Binder design against a bacterial carboxymuconolactone decarboxylase

Target, carboxymuconolactone decarboxylase: MDNERFERGCKKLSEVDGQVGEEVVAPLGDLGKYIVEFAFGDIYSREGLSLREREIATIAMLASRSGVEPQLRVHIKAGFNVGLSKEEIEEIIIQTVPYSGFPTAINALNVLKEF

Starting minibinder: SLVEDYRRQILEVAARGLYPEKKERFRRIAEDLVREIREQGMPEAEARSRLRFFLYLVQMQAKIQARENQ

Predicted structure:
Amino acid sequence: MDNERFERGCKKLSEVDGQVGEEVVAPLGDLGKYIVEFAFGDIYSREGLSLREREIATIAMLASRSGVEPQLRVHIKAGFNVGLSKEEIEEIIIQTVPYSGFPTAINALNVLKEF
Amino acid sequence: SLVEDYRRQILEVAARGLYPEKKERFRRIAEDLVREIREQGMPEAEARSRLRFFLYLVQMQAKIQARENQ
């Protein structure tokens, strides 16, 4: 039974995203199950990086893409929850420029300004 | 009906097992999902998948909260 993966995922989701994460996954059916078990129960629960470090990587990846602003907002909030400052999140966005360019970084900065 | 049966179960588990603020959030999300299913004419298989997962999630959250109280 995968109850242990799912339970571990639920606890980790709360640690990272707080109550907002539950609202996002609850109506998603199988996709919600995969998010809870795989993204949070498996990947976020690995030892090798702290939750702070995982949110740095996650924010960088989302800031580098178009069309994912809702997810970027969720993970900026998660960043604050795990100890990142707004100034640190701006540095993460700047770090994406050498490999992902200025347009996505400008868009991500505009999302950050909402906070 | 399938939708109403799942809605009732979700709300019962939330009412019995969750703290008041989380119960109210899950109630709101459940009602929004039911409305979406009905308004969009969602196929029965998709509606079942979404409602079954929602019930599973609420049951797990109730278990977690019960263990926190021990």

The structures and binding effects described here are a prediction model's presumably sensible estimates, not measurements.

1. Problem: How does the starting binder fare with R50Q, F53W and F54Y? Solution: Computed binding goes down sharply. The binder's W53 reaches target V25 and V36 but leaves A26, Q50 loses its predecessor's contact with target G29, and Y54 stays against target A26. Binder R25 also loses its polar links to target Q19 and E23. The larger rings may shift the fit, but no single change can be blamed.

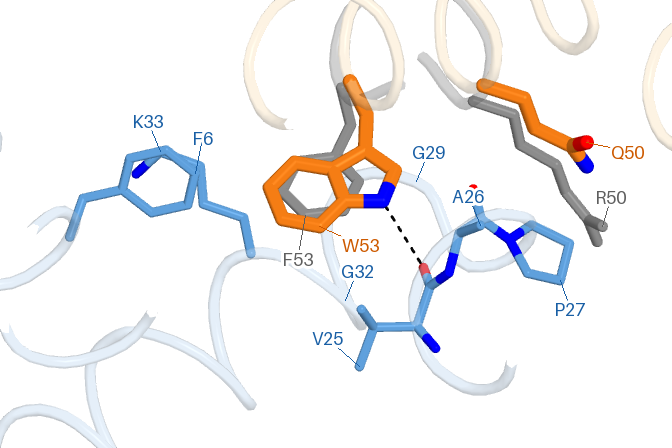
F53W and R50Q near target F6, V25, A26 and G29, with old side chains gray, new ones orange and target residues blue. Only one of the repeated predictions is pictured each time, with dashes for its possible hydrogen bonds; the text follows the consensus of the predictions, so the two can differ.

2. Problem: What does R25L alone do to the starting binder? Solution: It is predicted to be tolerated, without a gain, so it is not kept. Leucine still lies against target Q19 and E23 but cannot form arginine's hydrogen bond and salt bridge, which suggests that these links are dispensable.

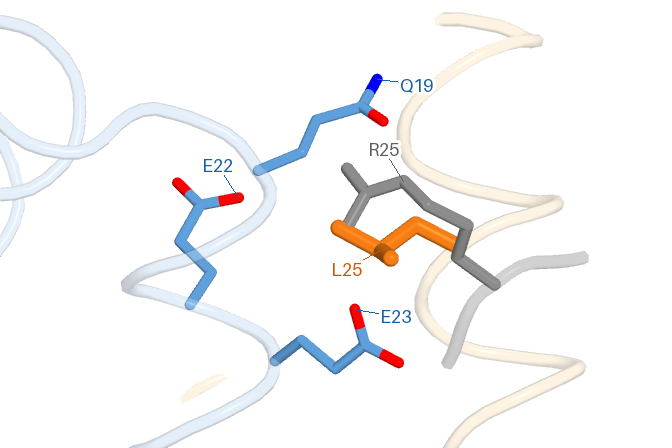
R25L with target Q19, E22 and E23.

3. Problem: What happens when the starting binder takes R50Y and F54I? Solution: The pair is predicted to be very damaging. Y50 spreads along the target loop from P27 to G29, and I54 still meets target A26. Despite new contacts elsewhere, binder L33 parts from target P27 and binder L57 from target F6. A wider contact is not necessarily a better fit.

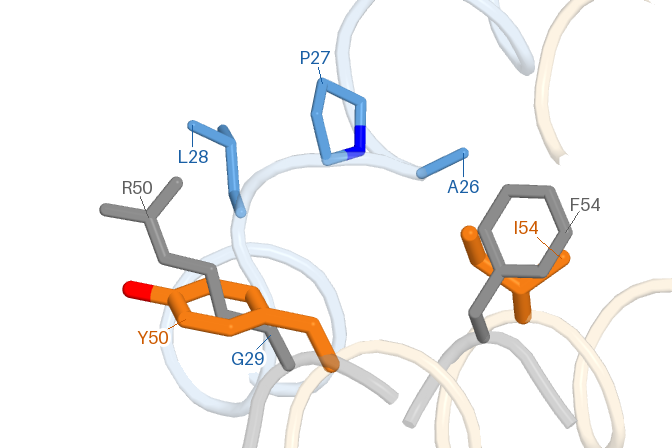
R50Y and F54I with target A26, P27, L28 and G29.

4. Problem: How does the single binder mutant F54W compare with the start? Solution: It is predicted to weaken binding greatly. Tryptophan touches target A26 as phenylalanine does, but binder L33 and R50 lose hold of target P27 and G29. The double ring is probably too bulky to let its neighbors settle on that loop.

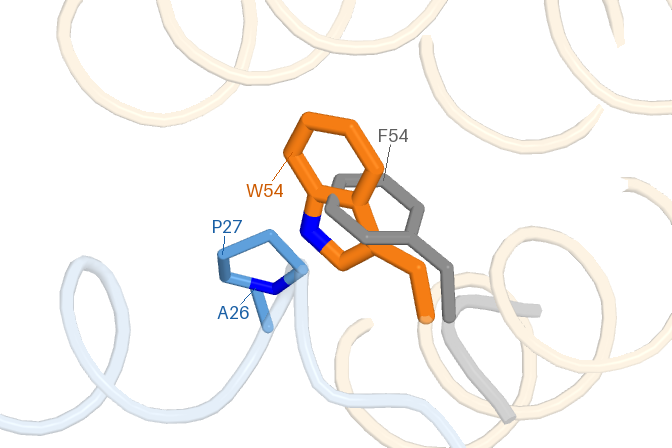
F54W beside target A26 and P27.

5. Problem: What follows from F26W and L33K in the starting binder? Solution: Computed binding falls steeply, and the start remains the best design so far. The contacts do not explain this, since W26 still meets target E22 and K33 still meets target P27. Extra bulk, or a charge against the nonpolar proline, could be responsible.

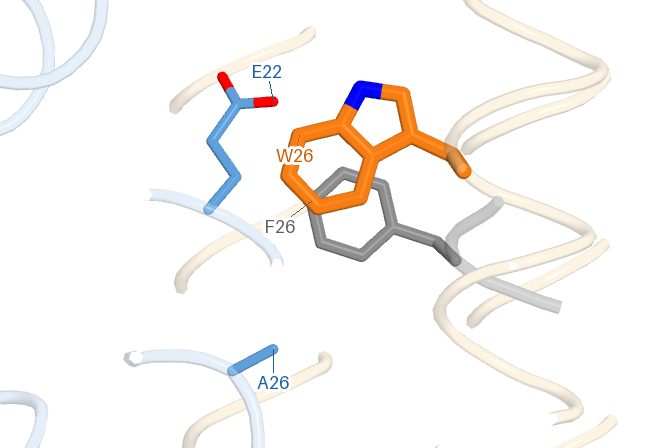
F26W with target E22 and A26.

6. Problem: What is the effect of S49N, on the binder's third helix? Solution: Computed binding goes up, and this mutant becomes the best design so far. Serine only grazes target G29 and D30, whereas asparagine rests on both and hydrogen-bonds to the D30 backbone. The longer amide seems to bridge a gap, outweighing binder R50's lost contact with target G29.

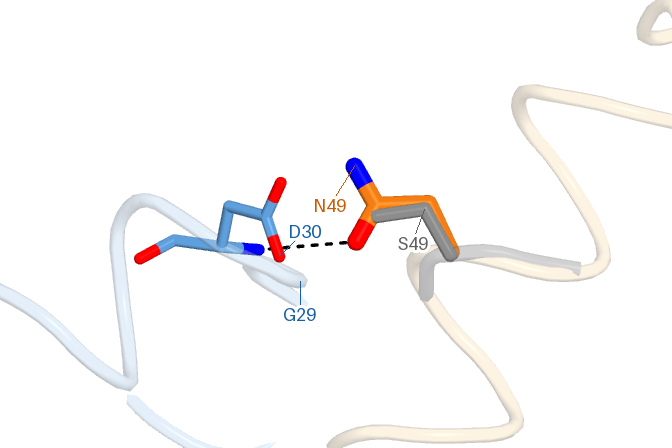
S49N with target G29 and D30.

7. Problem: With N49 in place, how do the binder changes R27S and L57F fare? Solution: They are predicted to strengthen binding, and both are carried forward. Leucine 57 touches target F6 and A26, while phenylalanine also reaches C10, L13, E22 and V25, apparently filling a largely nonpolar hollow. Binder Q61 loses a hydrogen bond to target E22. Binder position 27 makes no lasting contact in either form, so L57F is the likelier cause, though it is not tested alone.

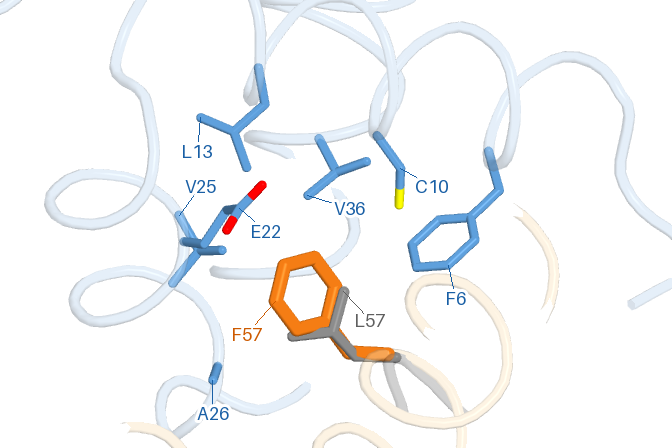
L57F among target F6, C10, L13, E22, V25 and A26.

8. Problem: What do N49E and M60S do to the best design so far? Solution: They are predicted to be damaging. E49 keeps the bond to the backbone of target D30, but puts a negative charge near its acidic side chain, to which N49 also hydrogen-bonds in the best design so far. The short S60 retains target F6 but loses E7 and C10. Either repulsion or lost packing could account for the result.

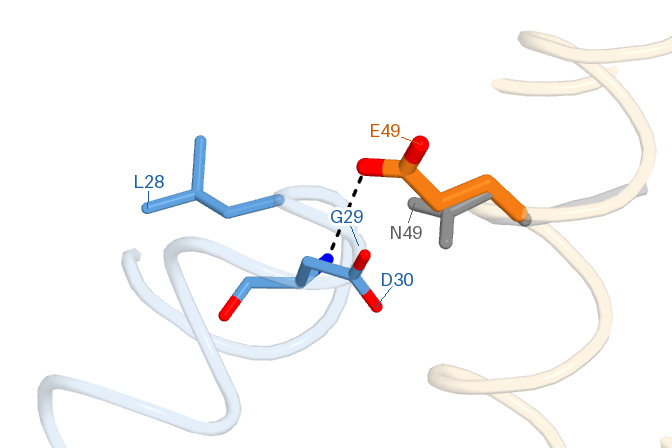
N49E with target L28, G29 and D30.

9. Problem: Suppose the binder takes N49Y and F54R instead. What is expected? Solution: Computed binding drops a long way. The mutant cannot be placed reliably on the target, so its contacts are unknown. The changes remove the amide that bonds to target D30 and the ring that covers target A26 and P27, and either loss may matter.

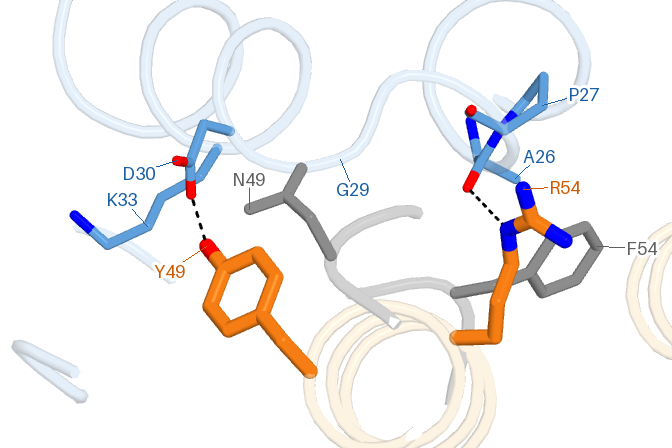
N49Y and F54R with target A26, P27, G29 and D30.

10. Problem: How does the binder respond to the charge reversal R67E? Solution: Predicted binding is about level, and the change is not adopted here. A salt bridge to target E7 gives way to one with target K11, while the new glutamate sits near the like charge of E7. With both signs on offer, this patch appears to accept either.

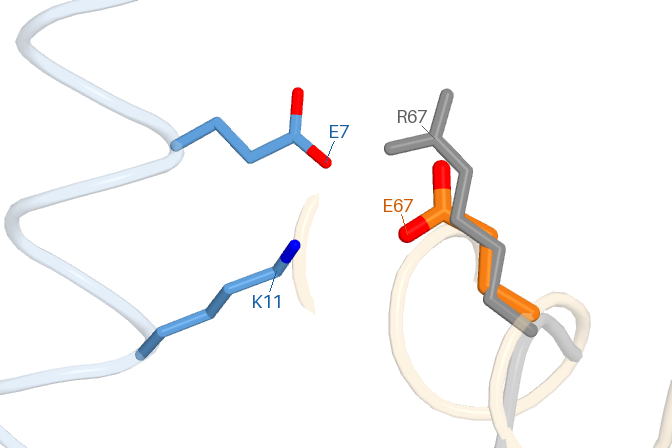
R67E with target E7 and K11.

11. Problem: What comes of combining R50H, Q59I and I64K in the binder? Solution: This mutant is predicted to weaken binding. H50 preserves arginine's contacts with target P27 and L28, and binder position 59 stays off the interface. K64, however, gives up isoleucine's packing against target C10 and K11 and merely brushes S14. That is a plausible cause, although binder N49, M60 and K63 also lose interactions.

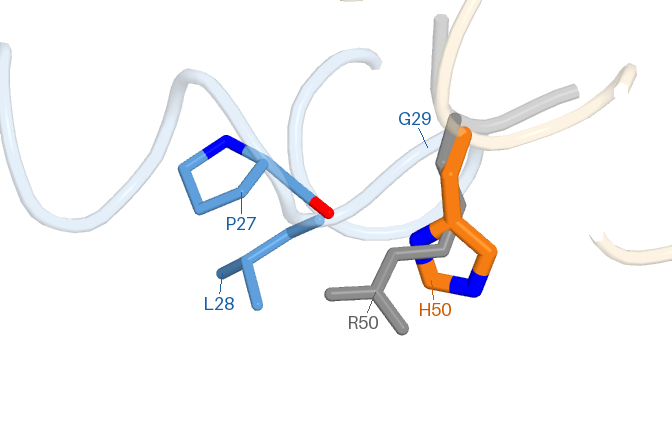
R50H beside target P27, L28 and G29.

12. Problem: What does Y56E do to the best design so far? Solution: Computed binding hardly moves, and tyrosine stays. Glutamate loses most of the ring's contact with target F6, while binder R25 gains a salt bridge to target E22. An aromatic ring seems unnecessary at position 56.

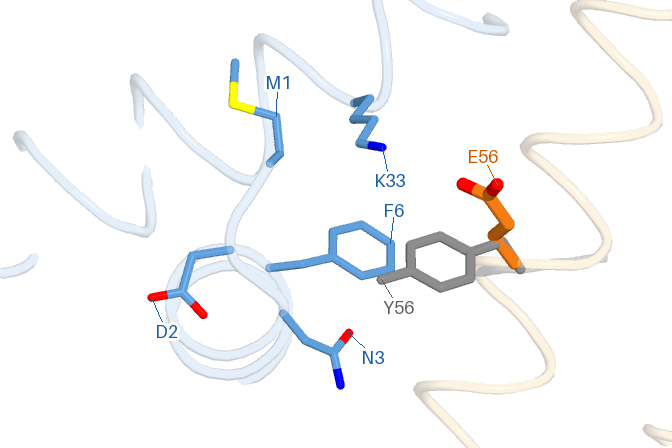
Y56E with target M1, N3 and F6.

13. Problem: How does a binder carrying F26A, F53N and I64Y fare? Solution: The combination is predicted to be severely damaging, and no dependable bound arrangement emerges. It removes binder F53's ring from target F6, A26, G29, G32 and K33, and binder F26's from target E22 and A26. Losing so much nonpolar surface is a likely cause, but I64Y may contribute.

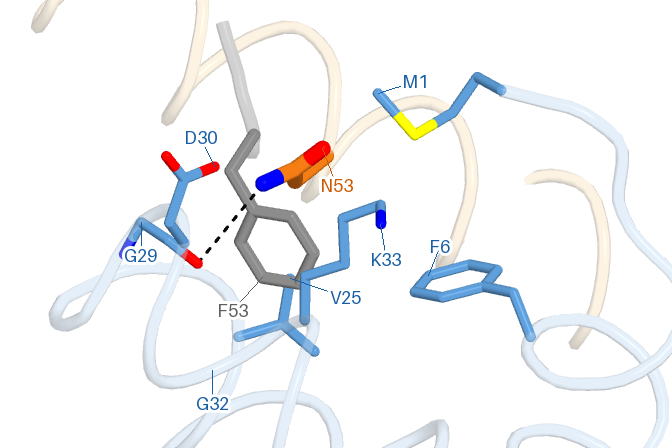
F53N with target F6, G29, G32 and K33.

14. Problem: What is the effect of the binder change F54L? Solution: It is predicted to be tolerated, but is not kept. Leucine holds on to target A26 while letting go of P27. Taken with F54W, this suggests that the site accepts a moderately sized hydrophobic group more readily than a very large one.

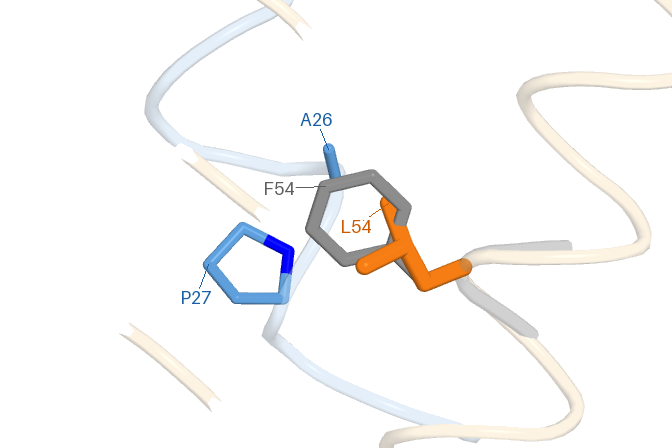
F54L beside target A26 and P27.

15. Problem: What happens with F53Y, K63M and R67K in the binder? Solution: Computed binding goes down. Y53 keeps phenylalanine's contacts and adds a hydrogen bond to the backbone of target G32. K67 maintains a salt bridge to target E7, but M63 forfeits one, and binder F54 leaves target P27. Burying a hydroxyl or losing the charge pair may cost more than the new bond returns.

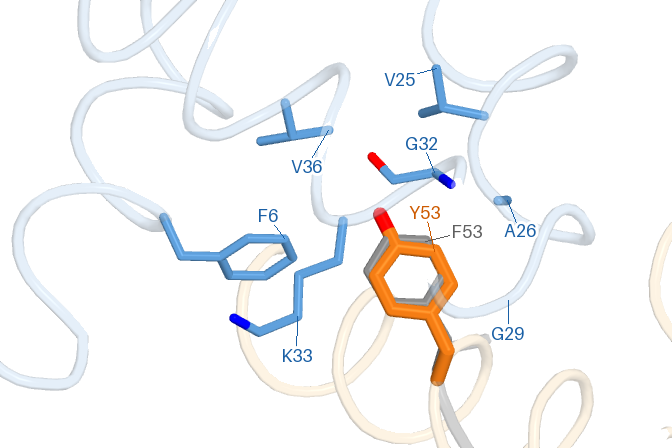
F53Y among target F6, A26, G29, G32 and K33.

16. Problem: How do N49R and Q61H affect the best design so far? Solution: Weaker binding is predicted. R49 only skims target G29 and D30, losing asparagine's hydrogen bonds and forming no salt bridge despite its opposite charge. H61 settles against target E22, but binder F26, I29 and F54 lose contacts around target A26 and P27. Geometry may matter more than charge at position 49, though the two changes are not separated.

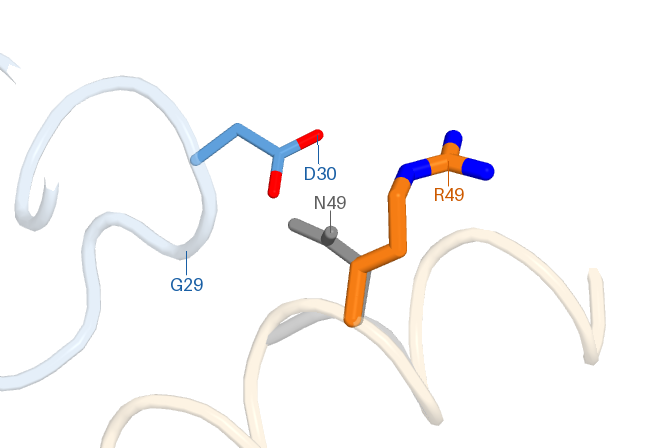
N49R with target G29 and D30.

17. Problem: What results from K23G, Y56I and R67E in the binder? Solution: The set is predicted to be advantageous, and all three changes are kept. I56 touches target M1 as well as F6, binder F57 gains target V36, and E67 again pairs with target K11 while lying near E7. Binder position 23 has no stable contact before or after. Since R67E alone is neutral, better packing around I56 is a reasonable guess, but its share is not isolated.

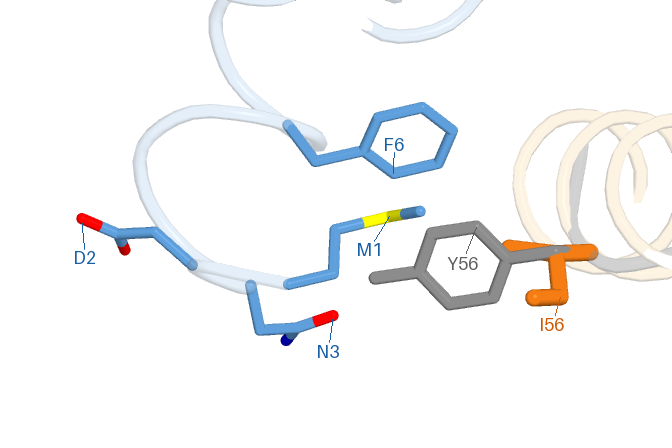
Y56I with target M1, D2, N3 and F6.

The best design overall carries K23G, R27S, S49N, Y56I, L57F and R67E, and its predicted binding is far better than that of the start.

Final sequence: SLVEDYRRQILEVAARGLYPEKGERFSRIAEDLVREIREQGMPEAEARNRLRFFLIFVQMQAKIQAEENQ

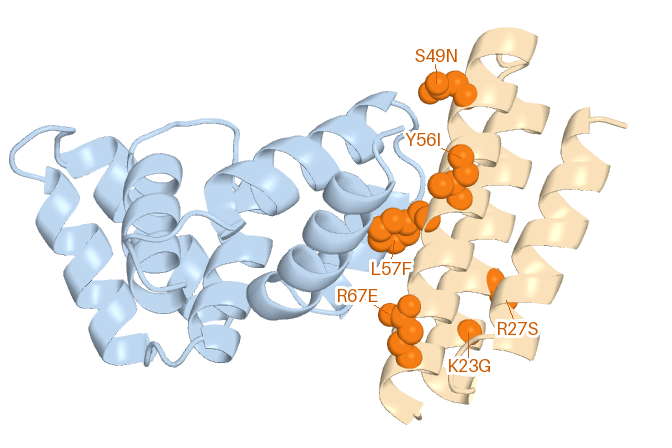
The final complex, with the target pale blue, the binder pale orange and side chains that differ from the start as orange spheres.

The predictions favor a hydrophobic center on the binder's third helix. Phenylalanine at 53 lies over target F6, G29 and G32, and phenylalanine at 57 reaches target C10, L13, V25 and V36. Binder position 54 suits phenylalanine or leucine against target A26, while binder M60 and I64 cover the area around target C10. From the second helix, binder F26, I29 and L33 add nonpolar contact along target E22, E23, A26 and P27.

At the edges, the predictions favor asparagine at binder position 49 to hydrogen-bond with target D30, and the best design retains K63 opposite target E7. Other binder positions are more permissive: 25 accepts arginine or leucine, 67 takes either charge, and 56 needs no ring, with isoleucine in the best design.

The clearest thing to avoid is tryptophan at binder position 54. On the less direct evidence of combined changes, the predictions also disfavor replacing the binder's F53 or N49, shortening M60, and putting charges at the nonpolar positions 33, 54 and 64.